Interviewer: How does a small protein grip a site that mixes large aromatic rings with charged side chains and exposed backbone?

Designer: It has to cover the rings while giving the polar groups partners. That is the problem for this minibinder, whose target is a bacterial NHLP leader peptide family natural product. All structures and binding effects here are computed, not measured.

Interviewer: The target sequence is: MNNPLAKAIMRACSEPEYRARLINNPRKALEEEGIQVPEDVNVVIHESSEDVLRVVLPCMTAGLPDKSKEPFFGAVKDAPAGLGMEWRENLLVAEGRIDSTTAPALKRELLRAFWDVDLDLSHITFLSSAGLSALLAGQKHLQENDCKLRLLDVPEVINNVLEIAGFSEIFEMVDRSALESMSYLAGSEAPFLSAGPGTPFLVTGWGPPCS

The starting binder is: SNYNFLVVREGDQLILFLKVRGRVNTYRVKARHAKHMYEFLMDKYEDDPEAQAAIRRAYAVMKQLQ

What happens on mutating the binder's Phe40 to Met?

Designer: Phe40, in the first helix, rests against the target's Trp87, Arg112 and Trp115. Predicted affinity falls sharply, and no reliable binding arrangement emerges. A flexible chain probably cannot replace a flat ring among these large side chains.

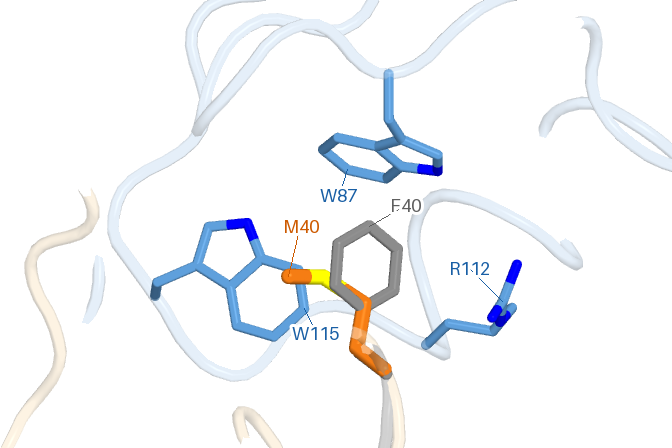
Phe40 to Met, overlaid on the starting pose near Trp87, Arg112 and Trp115, with the old side chain gray, the new one orange and target residues blue. The close-ups each come from a single predicted structure, whose polar contacts are dashed; some don't hold up in repeat predictions, and the text doesn't count them.

Interviewer: And His36 to Gly, in the same helix?

Designer: His36 lies against the target's Phe114. The mutation is predicted to be very harmful, leaving the binder's placement uncertain. Glycine removes the ring and may also loosen the helix.

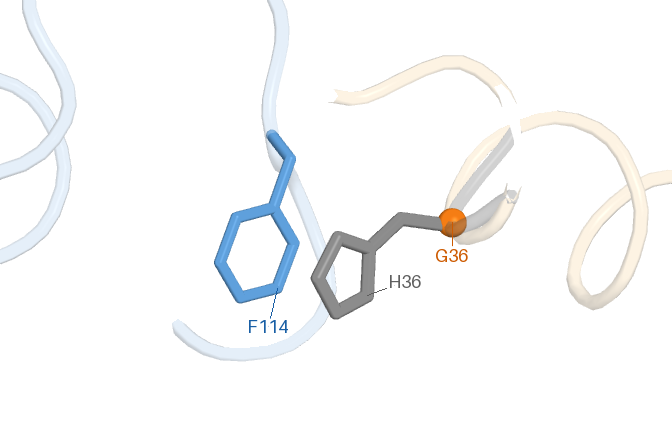
His36 to Gly, overlaid on the starting pose beside target Phe114.

Interviewer: What about Arg32 to Lys, in the preceding loop?

Designer: Arg32 touches the target's Asp146, forms a salt bridge with it and hydrogen-bonds to the backbone of neighbouring Asn145. Predicted affinity rises, and this design becomes the parent, the basis for further mutations. The binder shifts, keeping both Asp146 interactions but losing the hydrogen bond. Lysine's smaller charged tip may fit more comfortably.

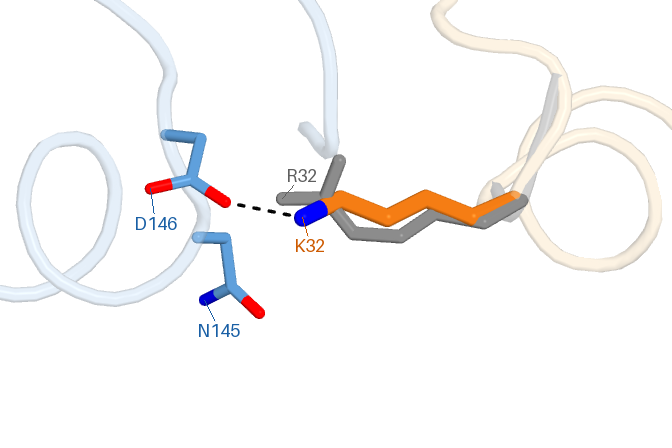
Arg32 to Lys in the new pose, with target Asn145 and Asp146.

Interviewer: How does Phe5 to Leu fare?

Designer: Phe5, in a loop near the binder's start, contacts the target's Gly205. The change is predicted to be neutral and is not kept. In a shifted pose, leucine only grazes target Val203, and binder Asn4 leaves target Trp206, suggesting these contacts matter little.

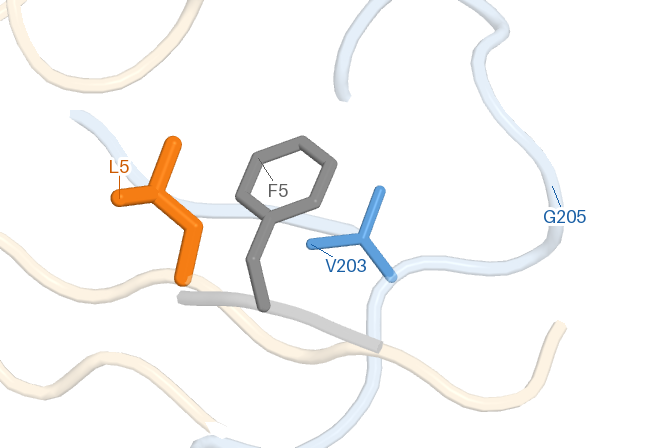
Phe5 to Leu, with target Val203 and Gly205.

Interviewer: And Asp43 to Ile?

Designer: From the first helix, Asp43 forms salt bridges with the target's Lys77 and Arg112. This design is predicted to bind more weakly. Isoleucine finds no lasting partner, the binder moves, and its Phe40 loses contact with Arg112. Those two positive residues probably call for a negative charge.

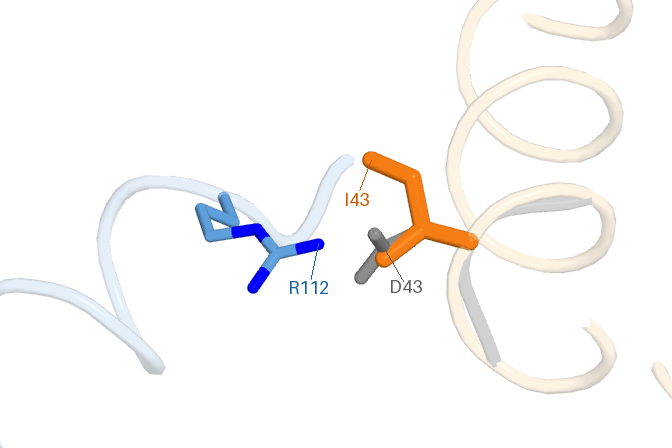
Asp43 to Ile in the new pose, with target Arg112.

Interviewer: What does Leu6 to Glu do?

Designer: In the parent, this loop leucine touches the target's Val203. The mutation is predicted to be beneficial and joins Lys32 in the new parent. The pose changes, but glutamate has no consistent partner, so the contacts do not explain the gain.

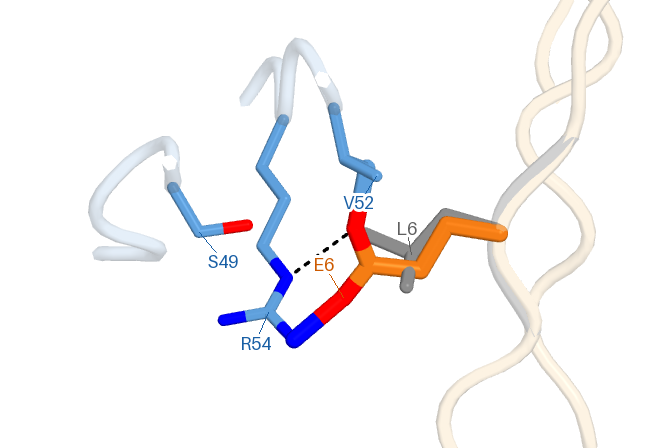
Leu6 to Glu in the new pose, with target Ser49, Val52 and Arg54.

Interviewer: What about Arg28 to Gln, on the third strand?

Designer: Arg28 makes a backbone hydrogen bond to the target's Asn90. Predicted affinity falls steeply. The binder shifts, yet the bond survives, so that contact cannot account for the loss. Arginine's charge or reach may matter.

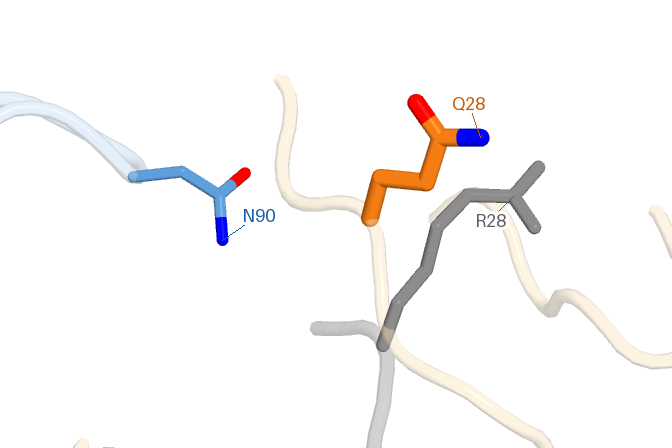
Arg28 to Gln, with target Asn90.

Interviewer: With Glu6 present, what about reverting Lys32 to Arg?

Designer: Lys32 sits against the target's Asp146 and pairs with its charge. Predicted affinity falls, so lysine stays. In a shifted pose, arginine retains the salt bridge and regains the bond to target Asn145, but loses the packing against Asp146. An extra hydrogen bond need not mean a better fit.

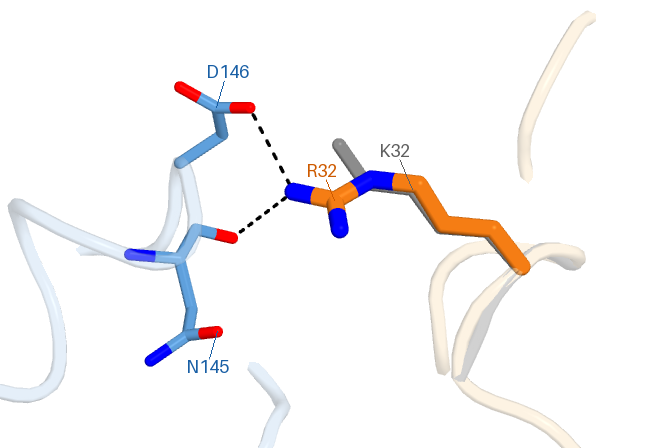
Lys32 to Arg in the new pose, with target Asn145 and Asp146.

Interviewer: And Phe40 to Tyr?

Designer: Phe40 still nestles among the target's Trp87, Arg112 and Trp115. The mutation is predicted to be strongly deleterious, with no dependable placement for the binder. Tyrosine adds only a hydroxyl, which may be too bulky or too polar here.

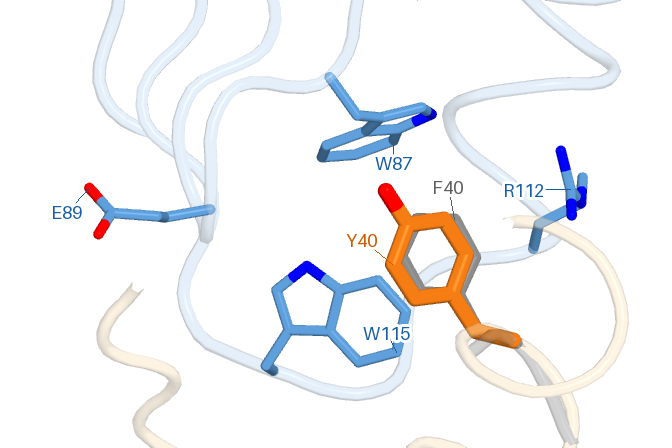
Phe40 to Tyr, overlaid on the parent's pose near target Trp87, Glu89, Arg112 and Trp115.

Interviewer: What comes of His33 to Phe?

Designer: This loop histidine touches the target's Phe114 and Asn145 and hydrogen-bonds to the latter's backbone. The design is predicted to bind much more weakly. Phenylalanine touches both residues but loses the bond, and as the binder moves, its Lys32 stops resting against target Asp146. A ring alone seems insufficient.

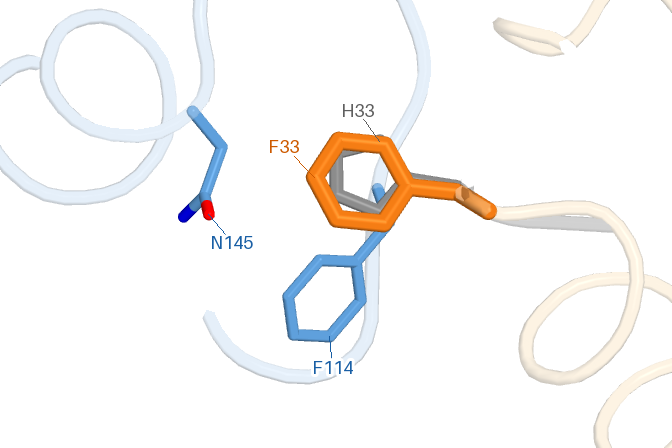
His33 to Phe in the new pose, with target Phe114 and Asn145.

Interviewer: And His33 to Gln?

Designer: Replacing the same histidine, beside target Phe114 and Asn145, is again predicted to be very harmful. Glutamine contacts Phe114 and hydrogen-bonds to Asn145, though no longer to its backbone. The pose changes, and binder Lys32 loses the same packing. The bond's exact geometry probably matters.

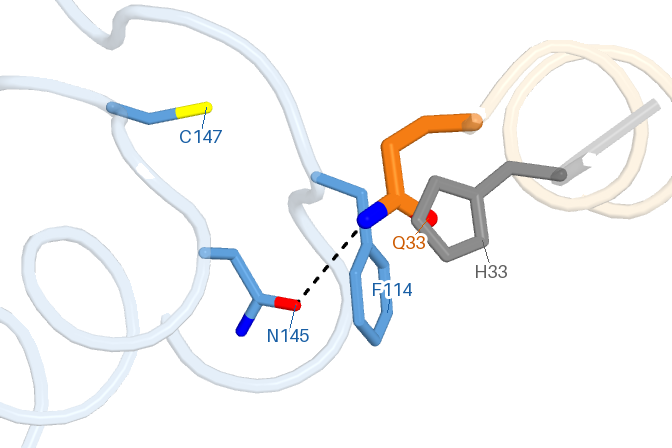
His33 to Gln, with target Phe114, Asn145 and Cys147.

Interviewer: How about Lys30 to Asn?

Designer: Lys30, on the third strand, lies against the target's Asp146 and hydrogen-bonds to its backbone. Predicted affinity falls greatly, and the binding arrangement becomes uncertain. Shorter and uncharged, asparagine may be a poor partner for that aspartate.

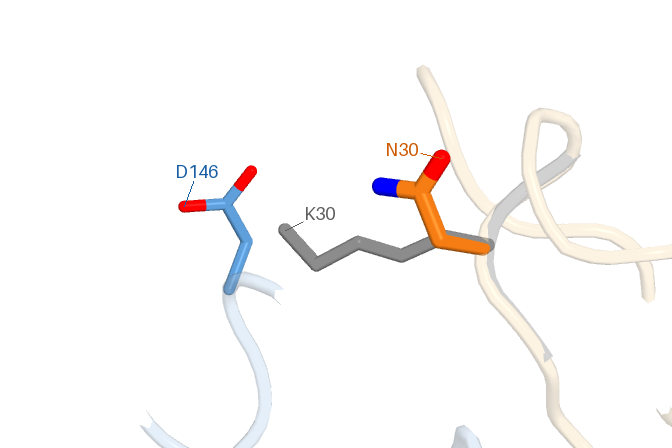
Lys30 to Asn, overlaid on the parent's pose beside target Asp146.

Interviewer: What does Phe5 to Pro do?

Designer: In the current parent, Phe5 has no lasting contact with the target. The mutation is predicted to be helpful, and Pro5 joins Glu6 and Lys32 in the new parent. The binder shifts, but proline has no regular partner either, so contacts offer no explanation. It might stiffen the loop.

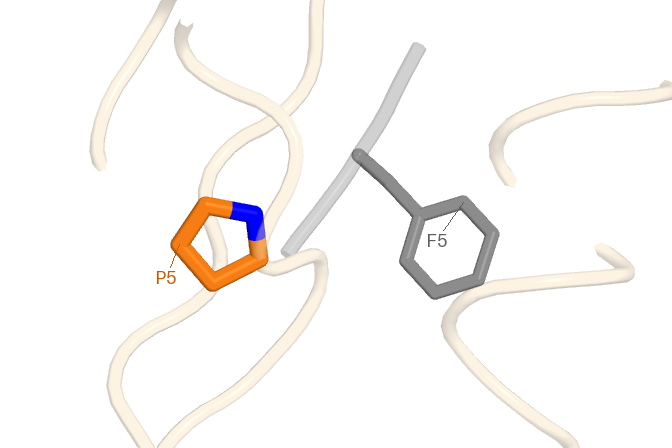
Phe5 to Pro in the new pose, with no target residue near enough to draw.

Interviewer: And Met37 to Phe, in the first helix?

Designer: Met37 leans on the target's Trp115. The change is predicted to be highly deleterious. Phenylalanine still reaches Trp115, but the binder is displaced, perhaps because a rigid ring cannot adapt as methionine does.

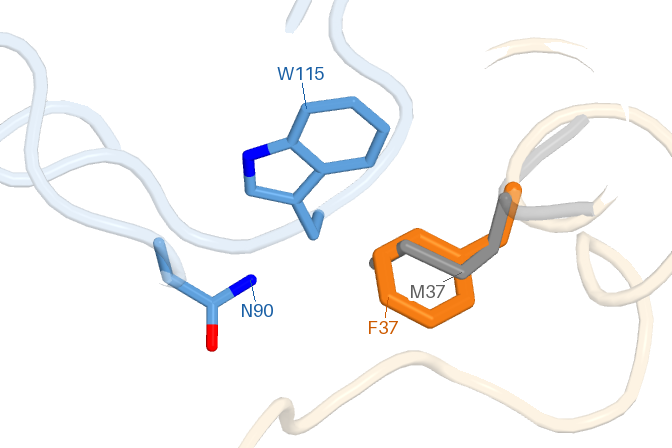
Met37 to Phe in the new pose, with target Asn90 and Trp115.

Interviewer: How does Arg28 to Tyr fare?

Designer: Arg28 has its backbone bond to target Asn90. This design is predicted to bind more weakly. Tyrosine keeps the bond and touches target Met60. Around target Asp146, binder Lys30 gains a salt bridge, but binder Lys32 loses its packing and binder Asp12 brings a negative charge close. Those costs, with arginine's missing charge, may outweigh the gains.

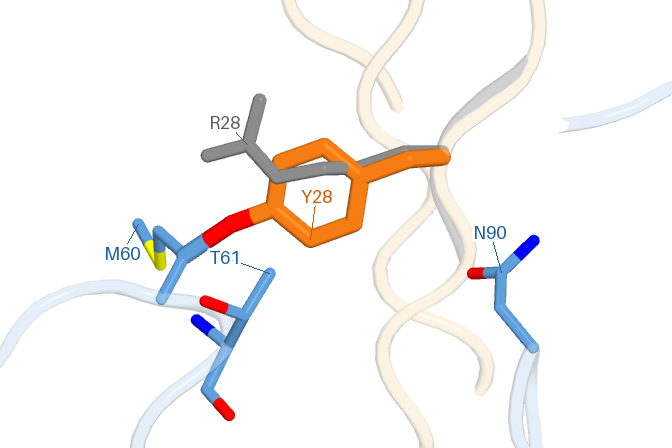
Arg28 to Tyr in the new pose, with target Met60, Thr61 and Asn90.

Interviewer: What about Lys32 to Ser?

Designer: Lys32 provides packing and a salt bridge at target Asp146. Predicted affinity falls sharply. The pose changes and serine holds no consistent contact, suggesting that this position needs length and positive charge.

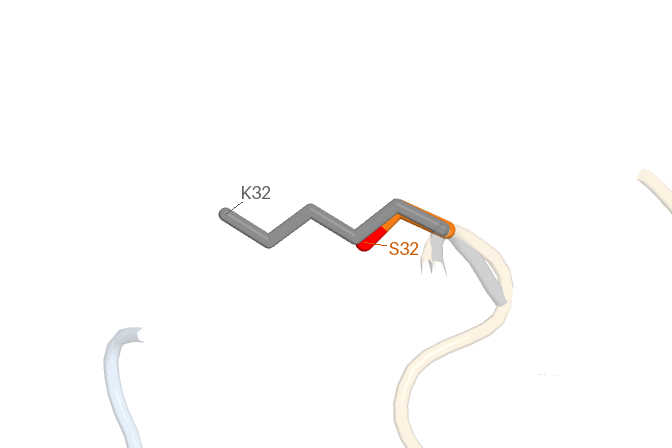
Lys32 to Ser in the new pose, with no target residue near enough to draw.

Interviewer: And His33 to Ser?

Designer: His33 spans target Phe114 and Asn145, bonding to the latter's backbone. The mutation is predicted to be severely harmful. Serine keeps only the Phe114 contact. In the shifted binder, Lys30 meets target Cys147 while Lys32 loses its packing on target Asp146. Like phenylalanine and glutamine, serine misses the backbone bond, which may help anchor this loop.

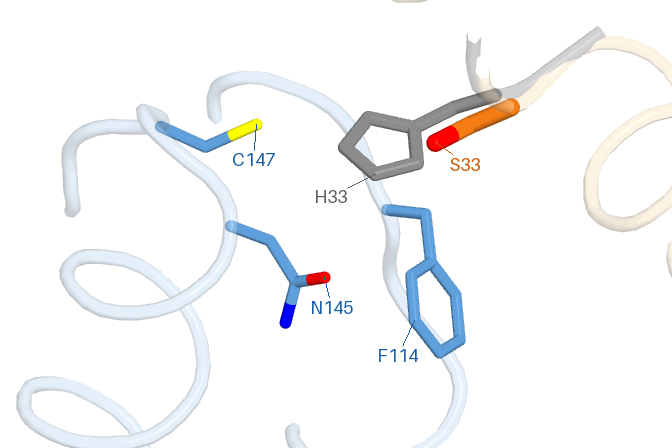
His33 to Ser, with target Phe114, Asn145 and Cys147.

Interviewer: Which design is best overall?

Designer: The one combining Arg32 to Lys, Leu6 to Glu and Phe5 to Pro. It is predicted to bind far more tightly than the starting binder, with a confidently modelled interface.

Its sequence is: SNYNPEVVREGDQLILFLKVRGRVNTYRVKAKHAKHMYEFLMDKYEDDPEAQAAIRRAYAVMKQLQ

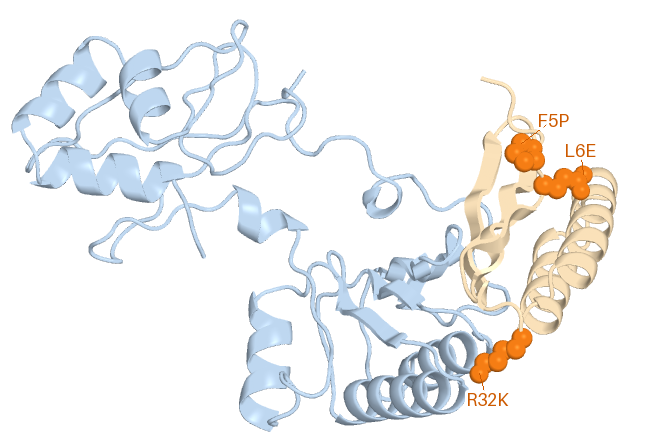
The final complex, with the target pale blue, the binder pale orange and the mutated side chains as orange spheres.

Interviewer: So what does this target want from a binder?

Designer: The predictions favor a strand, loop and helix working together. On the strand, binder Thr26 and Arg28 make backbone bonds to target Glu89 and Asn90, with arginine preferred over glutamine or tyrosine. Target Asp146 suits long, positive lysines at binder positions 30 and 32. Histidine at 33 supplies both a ring for target Phe114 and a bond to the backbone of target Asn145.

Along the binder's helix, they favor His36 against target Phe114, flexible Met37 against target Trp115, the plain ring of Phe40 among target Trp87, Arg112 and Trp115, and negative Asp43 facing target Lys77 and Arg112. Pro5 and Glu6 appear to help without steady contacts. The predictions argue against removing the charge pairs, replacing either histidine, putting a ring at 37 or adding even a hydroxyl at 40.